# Designing a minibinder for a Halorientalis DUF7344 protein

The target is a DUF7344 domain-containing protein from Halorientalis.

Target sequence: MATHTVNTRSSGEGDLELPPDVVDSLLASPARRRILRQLRNAGEAMPVDDLAAAVAASAAHGEGTDTAAGEGEAVPTDRQRARADIYQRHLPRLTETGVVTFDSRLGTVEYTGGPRLTERLDEEP

Starting binder: SSYYKKLDKELDKYYDRIDEFLEKEFAELKKEYPDVEINVDEFVIYEFMLETAEEVEKMKDIEEARKYLEERFKELQELYKEKLEEIRRKNQ

This is the structural model for those sequences.
């Protein structure tokens, strides 16, 4: 397996081609696939808080929109758990590989994946 | 097969252990202070986890990776215990 070294956004090199094993690993988690799709569909940087809310709402209800009363039913513990998972489990893997950029000053995240990952995201359910 | 799949599996186990630890600690703190909002500095946790991922990826031996992850788990437990004690002191 090729050793993959990605400097955190300071390299200035824009083209990153990930080994297939790395892409497979990133996409093995259903939660990570949802995160990546949310960020790619946003098309711009979004706050981690907004991402956590979207992930929590999706998990609570599938689509989470059949009842208008459901917006408040993403209970605080569900959002706190989604936020913790993002910071603790997912962001380190996503930023280390360069497919997501995290701005710690603003608390925002942005999709920065390349064409191979993007194509794989479109193929996955 | 290979080493990267094994390493990825070890990282998932490490994350699961952290989740179990935090879930237990927060459940205990919530019983003691049911109305207190519990805030953990997520950026500090992110940096800790990023460092862990960066270092373990450099390793070429799965047993070395396991030992490093065990040490990092203990360090994370101490970090959280210090934070939880601070929360308890502030709410007495």
């Amino acid at each position: 397996m090729a050793t993959h070294t990605v400097n955190t956004r300071s390299s200035g090199e824009g083209d990153l081609e990930l080994p297939p094993d790395v892409v497979d690993s990133l996409l093995a988690s259903p939660a990570r696939r949802r995160i990546l799709r949310q960020l790619r569909n946003a098309g711009e940087a979004m706050p981690v808080d907004d991402l956590a809310a979207a992930v929590a709402a999706s998990a609570a209800h599938g689509e989470g929109t059949d009842t208008a009363a459901g917006e408040g039913e993403a209970v605080p513990t569900d959002r706190q758990r989604a936020r913790a998972d993002i910071y603790q489990r997912h962001l380190p893997r996503l930023t280390e590989t360069g497919v997501v950029t995290f701005d710690s000053r603003l608390g925002t995240v942005e999709y920065t994946g390349g064409p191979r990952l993007t194509e794989r995201l479109d193929e996955e359910p | 097969s290979s080493y990267y799949k094994k390493l990825d599996k070890e990282l998932d186990k490490y994350y699961d252990r952290i989740d179990e630890f935090l879930e237990k600690e927060f459940a205990e703190l919530k019983k003691e202070y049911p109305d207190v909002e519990i805030n953990v500095d997520e950026f500090v946790i992110y940096e800790f986890m990023l460092e862990t991922a960066e270092e373990v990826e450099k390793m070429k031996d799965i047993e070395e990776a396991r030992k490093y992850l065990e040490e990092r788990f203990k360090e994370l437990q101490e970090l959280y215990k210090e934070k939880l004690e601070e929360i308890r002191r502030k709410n007495q």

All structures and binding outcomes here are a model's in silico predictions, not measurements.

## Around the target's Gln88 and Arg89

Step 1. What do glutamate in place of Asp16 and tyrosine in place of Ile18 do in the binder's first helix?

Result: Computed binding goes down, so the starting binder remains the reference, the design each step builds on and is compared with. Tyr18 makes fuller contact with the target's Gln88, but the longer Glu16 loses the salt bridge to Arg89, which may outweigh that gain.

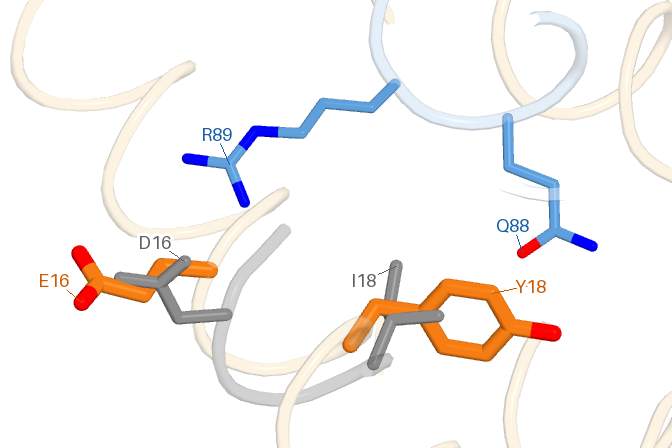
Tyr18 and Glu16 (orange) replace the old side chains (gray) near the target's Gln88 and Arg89 (blue). The close-ups each come from a single predicted structure, whose polar contacts are dashed; the discussion ignores those that don't recur across predictions.

Step 2. What about phenylalanine in place of Ile18, with valine in place of Thr52 in the second helix?

Result: The pair outperforms the reference in silico and is kept. Phe18 only grazes the target's Gln88, as isoleucine does, and position 52 has no lasting target contact, so neither site's contacts explain the gain.

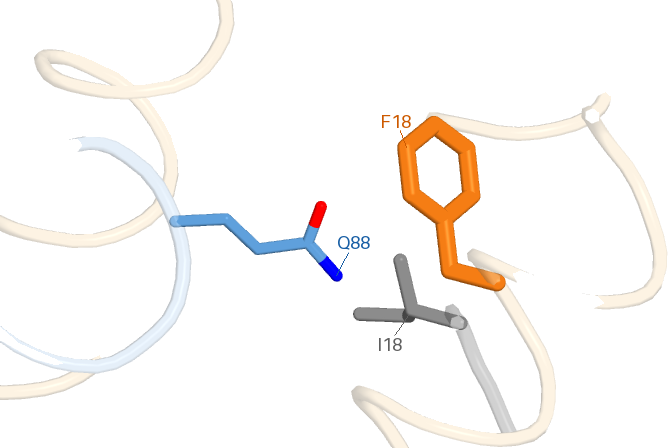
Phenylalanine in place of Ile18, beside the target's Gln88.

## The patch around the target's Phe102

Step 3. How does the binder fare with lysine in place of Glu20 and methionine in place of Phe43?

Result: Computed binding goes up, and both replacements carry forward. Met43, in the second helix, keeps contact with the target's Phe102 and adds Ser104, perhaps because a flexible chain fits better than a ring. Position 20 stays off the target, though its charge reversal could contribute.

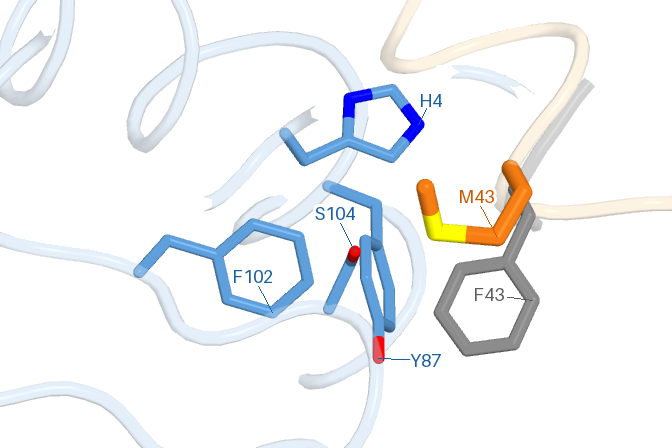
Methionine in place of Phe43, near the target's Tyr87, Phe102 and Ser104.

Step 4. What follows from tryptophan in place of Tyr46 and asparagine in place of Glu54, both in the second helix?

Result: They are predicted to destabilize the complex greatly and are dropped. Trp46 still covers the target's Leu91, Pro92 and Phe102, and adds Tyr87, but loses tyrosine's hydrogen bond to Thr95. Asn54 also retreats from the target's Glu96, so either replacement could be responsible.

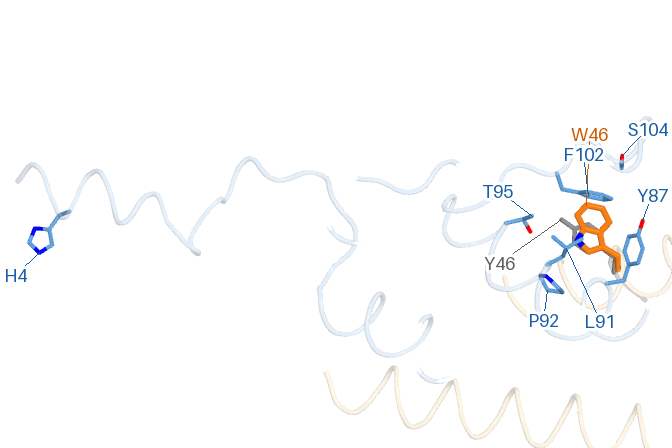
Tryptophan in place of Tyr46, among the target's Leu91, Pro92, Thr95 and Phe102.

Step 5. And leucine in place of both Met43 and Ala53?

Result: Computed binding is about the same, and the reference stands. Leu43 meets the same target residues as methionine. Leu53 settles against the target's Pro92 and Arg93, while the binder's Glu54 loses contact with Glu96, possibly an even trade.

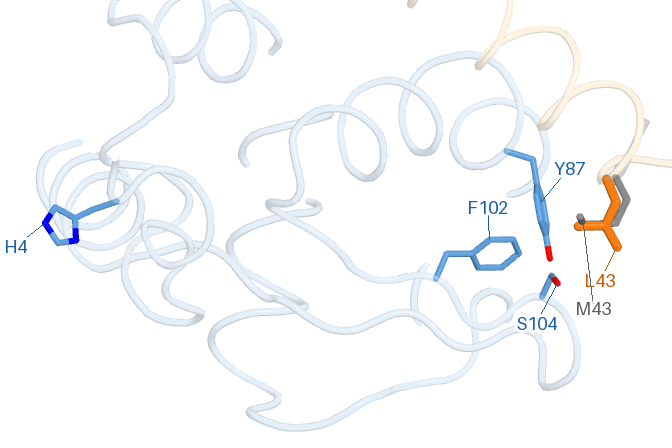
Leucine in place of Met43, near the target's Phe102 and Ser104.

## The target's Ser25, Arg93 and the interface edges

Step 6. What happens with tyrosine in place of Asp8 and tryptophan in place of Tyr15, both in the first helix?

Result: Computed binding falls steeply, and the pair is discarded. In the reference, Asp8 forms salt bridges with the target's Arg32 and Arg93, while Tyr15 engages the target's Gln88 and Arg89. Disrupting these is a plausible cause, but the variant cannot be placed reliably, so its contacts are unknown.

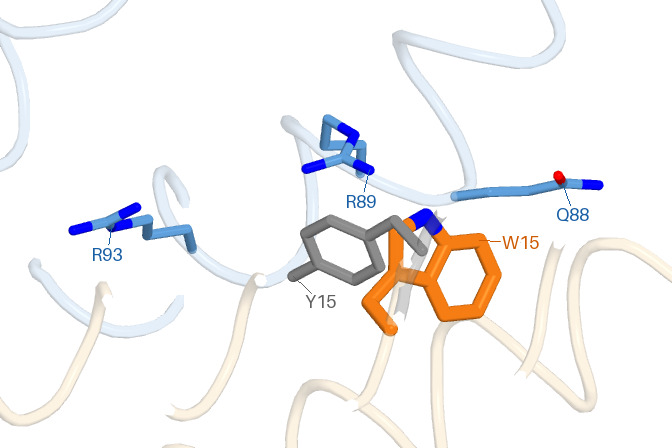
Tryptophan in place of Tyr15, with the target's Gln88, Arg89 and Arg93.

Step 7. How about glutamate in place of Asp8 and leucine in place of Glu54?

Result: The variant underperforms in silico and is set aside. Glu8 keeps both salt bridges, and Leu54 still lies against the target's Glu96. The contacts leave the decline unexplained.

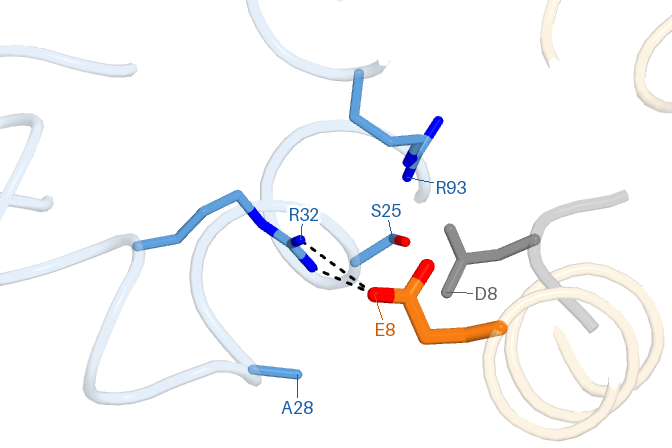
Glutamate in place of Asp8, near the target's Arg32 and Arg93.

Step 8. What do isoleucine in place of Met43 and asparagine in place of Glu47 do?

Result: They are predicted to destabilize the complex, and neither stays. Ile43 retains contact with the target's Phe102 and Ser104, while Asn47 gives up only a faint touch on the target's Ala2. Isoleucine's branching or the lost charge might matter, but the contacts offer no clear cause.

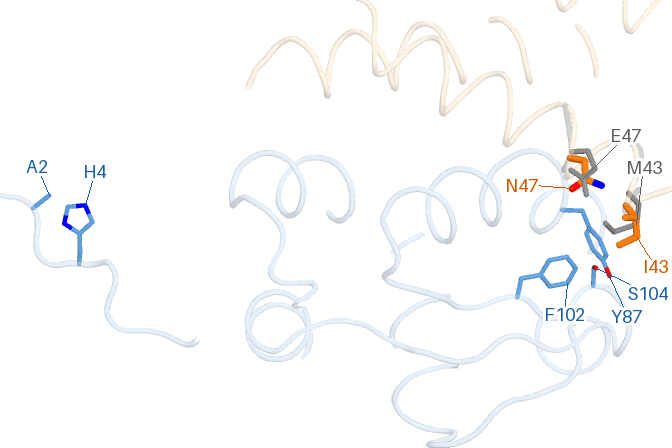
The Ile43 and Asn47 replacements, with the target's Ala2, Phe102 and Ser104.

Step 9. What comes of methionine in place of Lys5 and lysine in place of Glu54?

Result: Computed binding rises, making this the reference. Lys5, early in the first helix, has no stable partner, whereas methionine rests on the target's Asp24, Ser25 and Ala28. Lys54 puts a positive charge where a negative one sat beside the target's Glu96. Added packing and better-matched charge may both help.

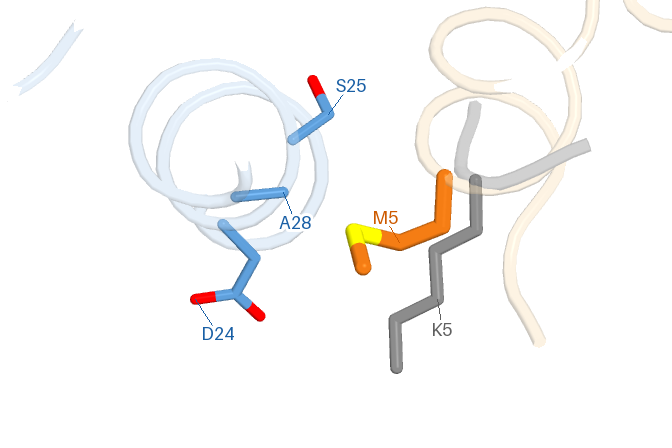
Methionine in place of Lys5, by the target's Asp24, Ser25 and Ala28.

## Along the target's Tyr87 to Glu96 helix

Step 10. Do histidine in place of Tyr14 and lysine in place of Arg17 change anything?

Result: Predicted binding hardly moves, so the reference is unchanged. Neither first-helix position holds on to the target before or after, which probably explains the tolerance.

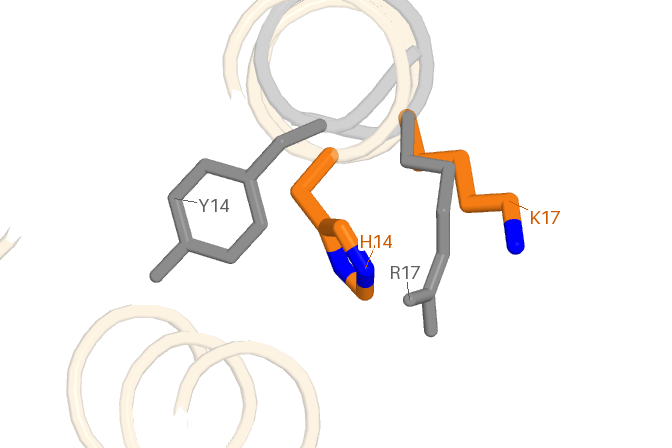
Histidine in place of Tyr14 and lysine in place of Arg17.

Step 11. What is the effect of glutamate in place of Tyr4 with tryptophan in place of Tyr46?

Result: The design underperforms by a wide margin in silico and is dropped. Glu4 still contacts the target's Asp21 and Val22, but sets one acid near another. Trp46 again lacks the hydrogen bond to the target's Thr95. Two large losses now cast suspicion on this tryptophan, although it is never tested alone.

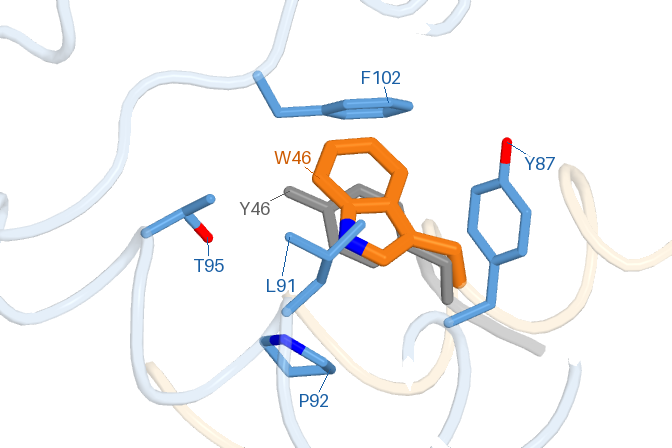
Tryptophan in place of Tyr46, with the target's Tyr87, Pro92, Thr95 and Phe102.

Step 12. What if the binder has glutamate in place of Leu11 and glutamine in place of Ile45?

Result: Computed binding holds roughly level, and neither is adopted. Glu11 gains a salt bridge to the target's Arg93, and Gln45 a hydrogen bond to its Gln88. The binder's Asp19 loses its own bond to Gln88, however, and polar groups pay to shed water, so the effects may cancel.

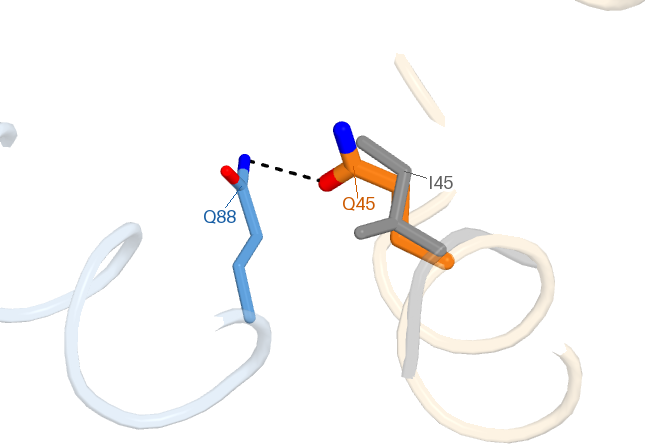
Glutamine in place of Ile45, beside the target's Gln88.

Step 13. How do arginine in place of Tyr15 and tyrosine in place of Phe18 fare?

Result: The pair is predicted to destabilize the complex severely and is rejected. Arg15 keeps contact with the target's Gln88 and Arg89, but brings a positive charge close to the latter, making repulsion a likely cause. Tyr18 presses closer to Gln88, while the binder's Asp19 loses its hydrogen bond there.

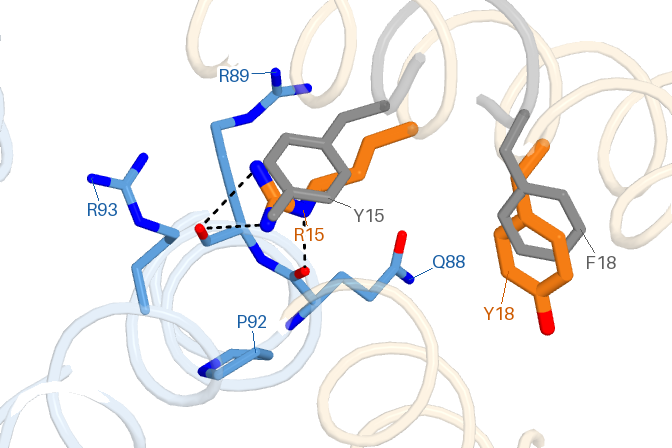
The Arg15 and Tyr18 replacements, near the target's Gln88 and Arg89.

Step 14. What about serine in place of Phe18 and histidine in place of Ala53?

Result: Computed binding goes down, leaving the reference as it is. His53 keeps contact with the target's Pro92 but exchanges Glu96 for Arg93. Ser18 skims the target's Gln88 much as phenylalanine does, so any cost there may lie in the binder's own packing.

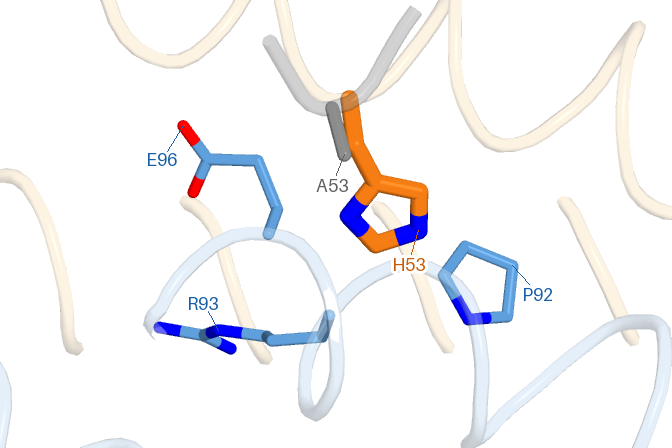
Histidine in place of Ala53, by the target's Pro92, Arg93 and Glu96.

Step 15. What happens with isoleucine in place of Ala53 and valine in place of Glu57, both in the second helix?

Result: They are predicted to stabilize the complex, and both join the reference. Ile53 spans the target's Pro92, Arg93 and Glu96, while Val57 removes a negative charge close to Glu96. Fuller packing and less repulsion are both plausible causes, and this step cannot separate them.

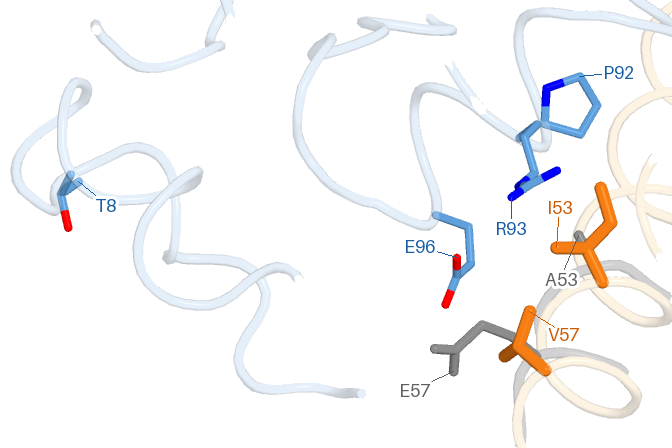
The Ile53 and Val57 replacements, with the target's Pro92, Arg93 and Glu96.

## Near the target's Arg83 and Gln88

Step 16. What do leucine in place of Tyr33 and alanine in place of Ile45 bring?

Result: The variant roughly ties in silico and is not kept. Position 33 lies in a loop without steady target contact. Even alanine at 45 reaches the target's Gln88, suggesting that bulk is optional there.

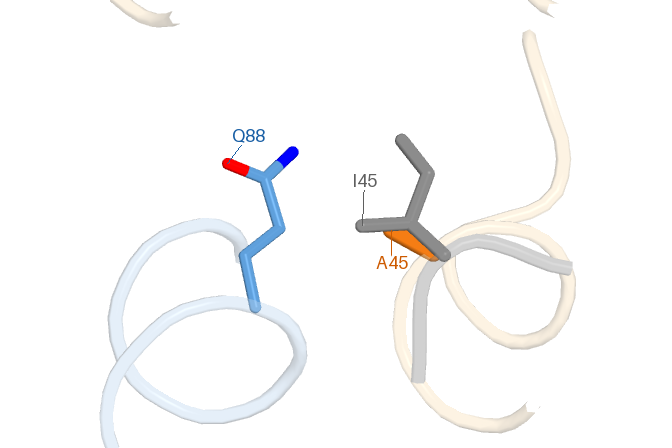
Alanine in place of Ile45, next to the target's Gln88.

Step 17. How does the complex respond to tyrosine in place of Glu42 and serine in place of Leu50?

Result: Computed binding stays about level, and the reference holds. Tyr42 trades a salt bridge with the target's Arg83 for packing across Arg83, Ala84, Tyr87 and Gln88. Ser50 gives up most of leucine's contact with the target's Pro92 and Glu96, so gains and losses may balance.

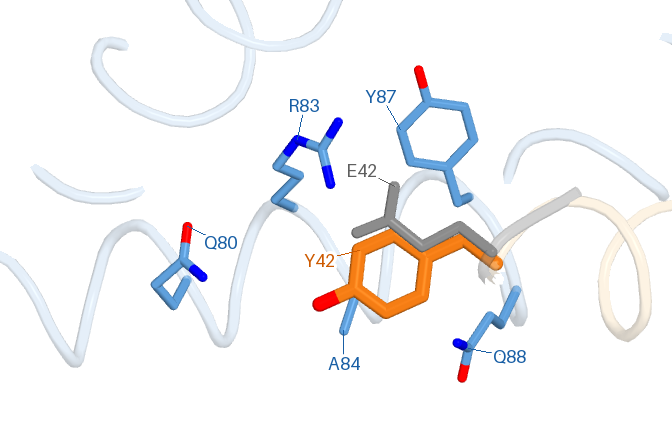
Tyrosine in place of Glu42, among the target's Arg83, Ala84, Tyr87 and Gln88.

Step 18. What follows from lysine in place of Tyr4 and aspartate in place of Glu42?

Result: Predicted stability is much the same, so neither carries forward. Asp42 preserves the salt bridge to the target's Arg83 and adds a hydrogen bond to Gln88. Lys4 swaps packing against the target's Asp21 and Val22 for a backbone hydrogen bond with Ser25.

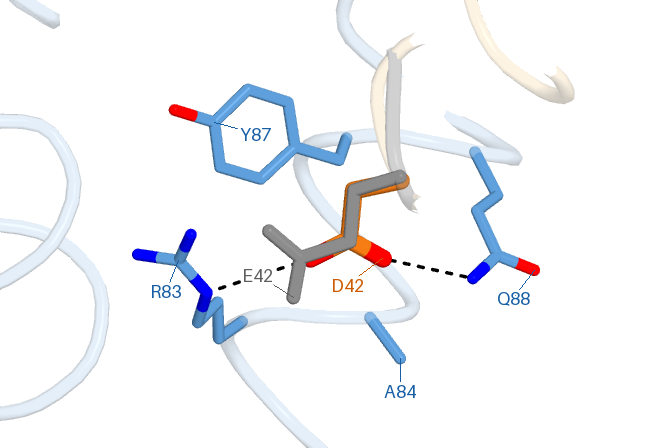
Aspartate in place of Glu42, near the target's Arg83, Tyr87 and Gln88.

## The interface as a whole

The best design is the reference from step 15, which far outperforms the starting binder in silico. It carries Met5, Phe18, Lys20, Met43, Val52, Ile53, Lys54 and Val57.

Final binder: SSYYMKLDKELDKYYDRFDKFLEKEFAELKKEYPDVEINVDEMVIYEFMLEVIKEVVKMKDIEEARKYLEERFKELQELYKEKLEEIRRKNQ

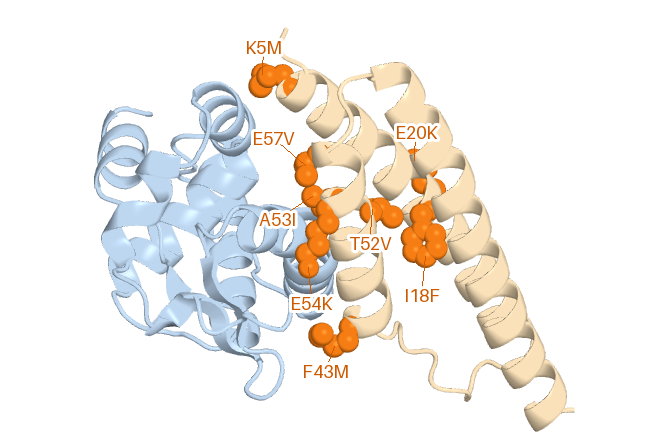
The final complex, with the target pale blue, the binder pale orange and side chains that differ from the start as orange spheres.

In the binder's first helix, the predictions favor acids facing the target's arginines: Asp8 for Arg32 and Arg93, Asp12 and Asp16 for Arg89, and Asp19 for Arg81. They also favor Tyr15 against the target's Gln88 and Arg89, and Met5 against its Ser25 and Ala28.

In the second helix, they favor Tyr46, which covers the target's Leu91, Pro92 and Phe102 while hydrogen bonding to Thr95. Methionine or leucine suits binder position 43, and the region around the target's Glu96 appears to prefer isoleucine at 53, lysine at 54 and an uncharged residue at 57. Binder positions 42 and 45 accept varied side chains.

The predictions argue against tryptophan at 46, arginine or tryptophan at 15, and larger residues in place of Asp8 or Asp16. Because the replacements come in pairs, each of these single-position preferences remains an inference.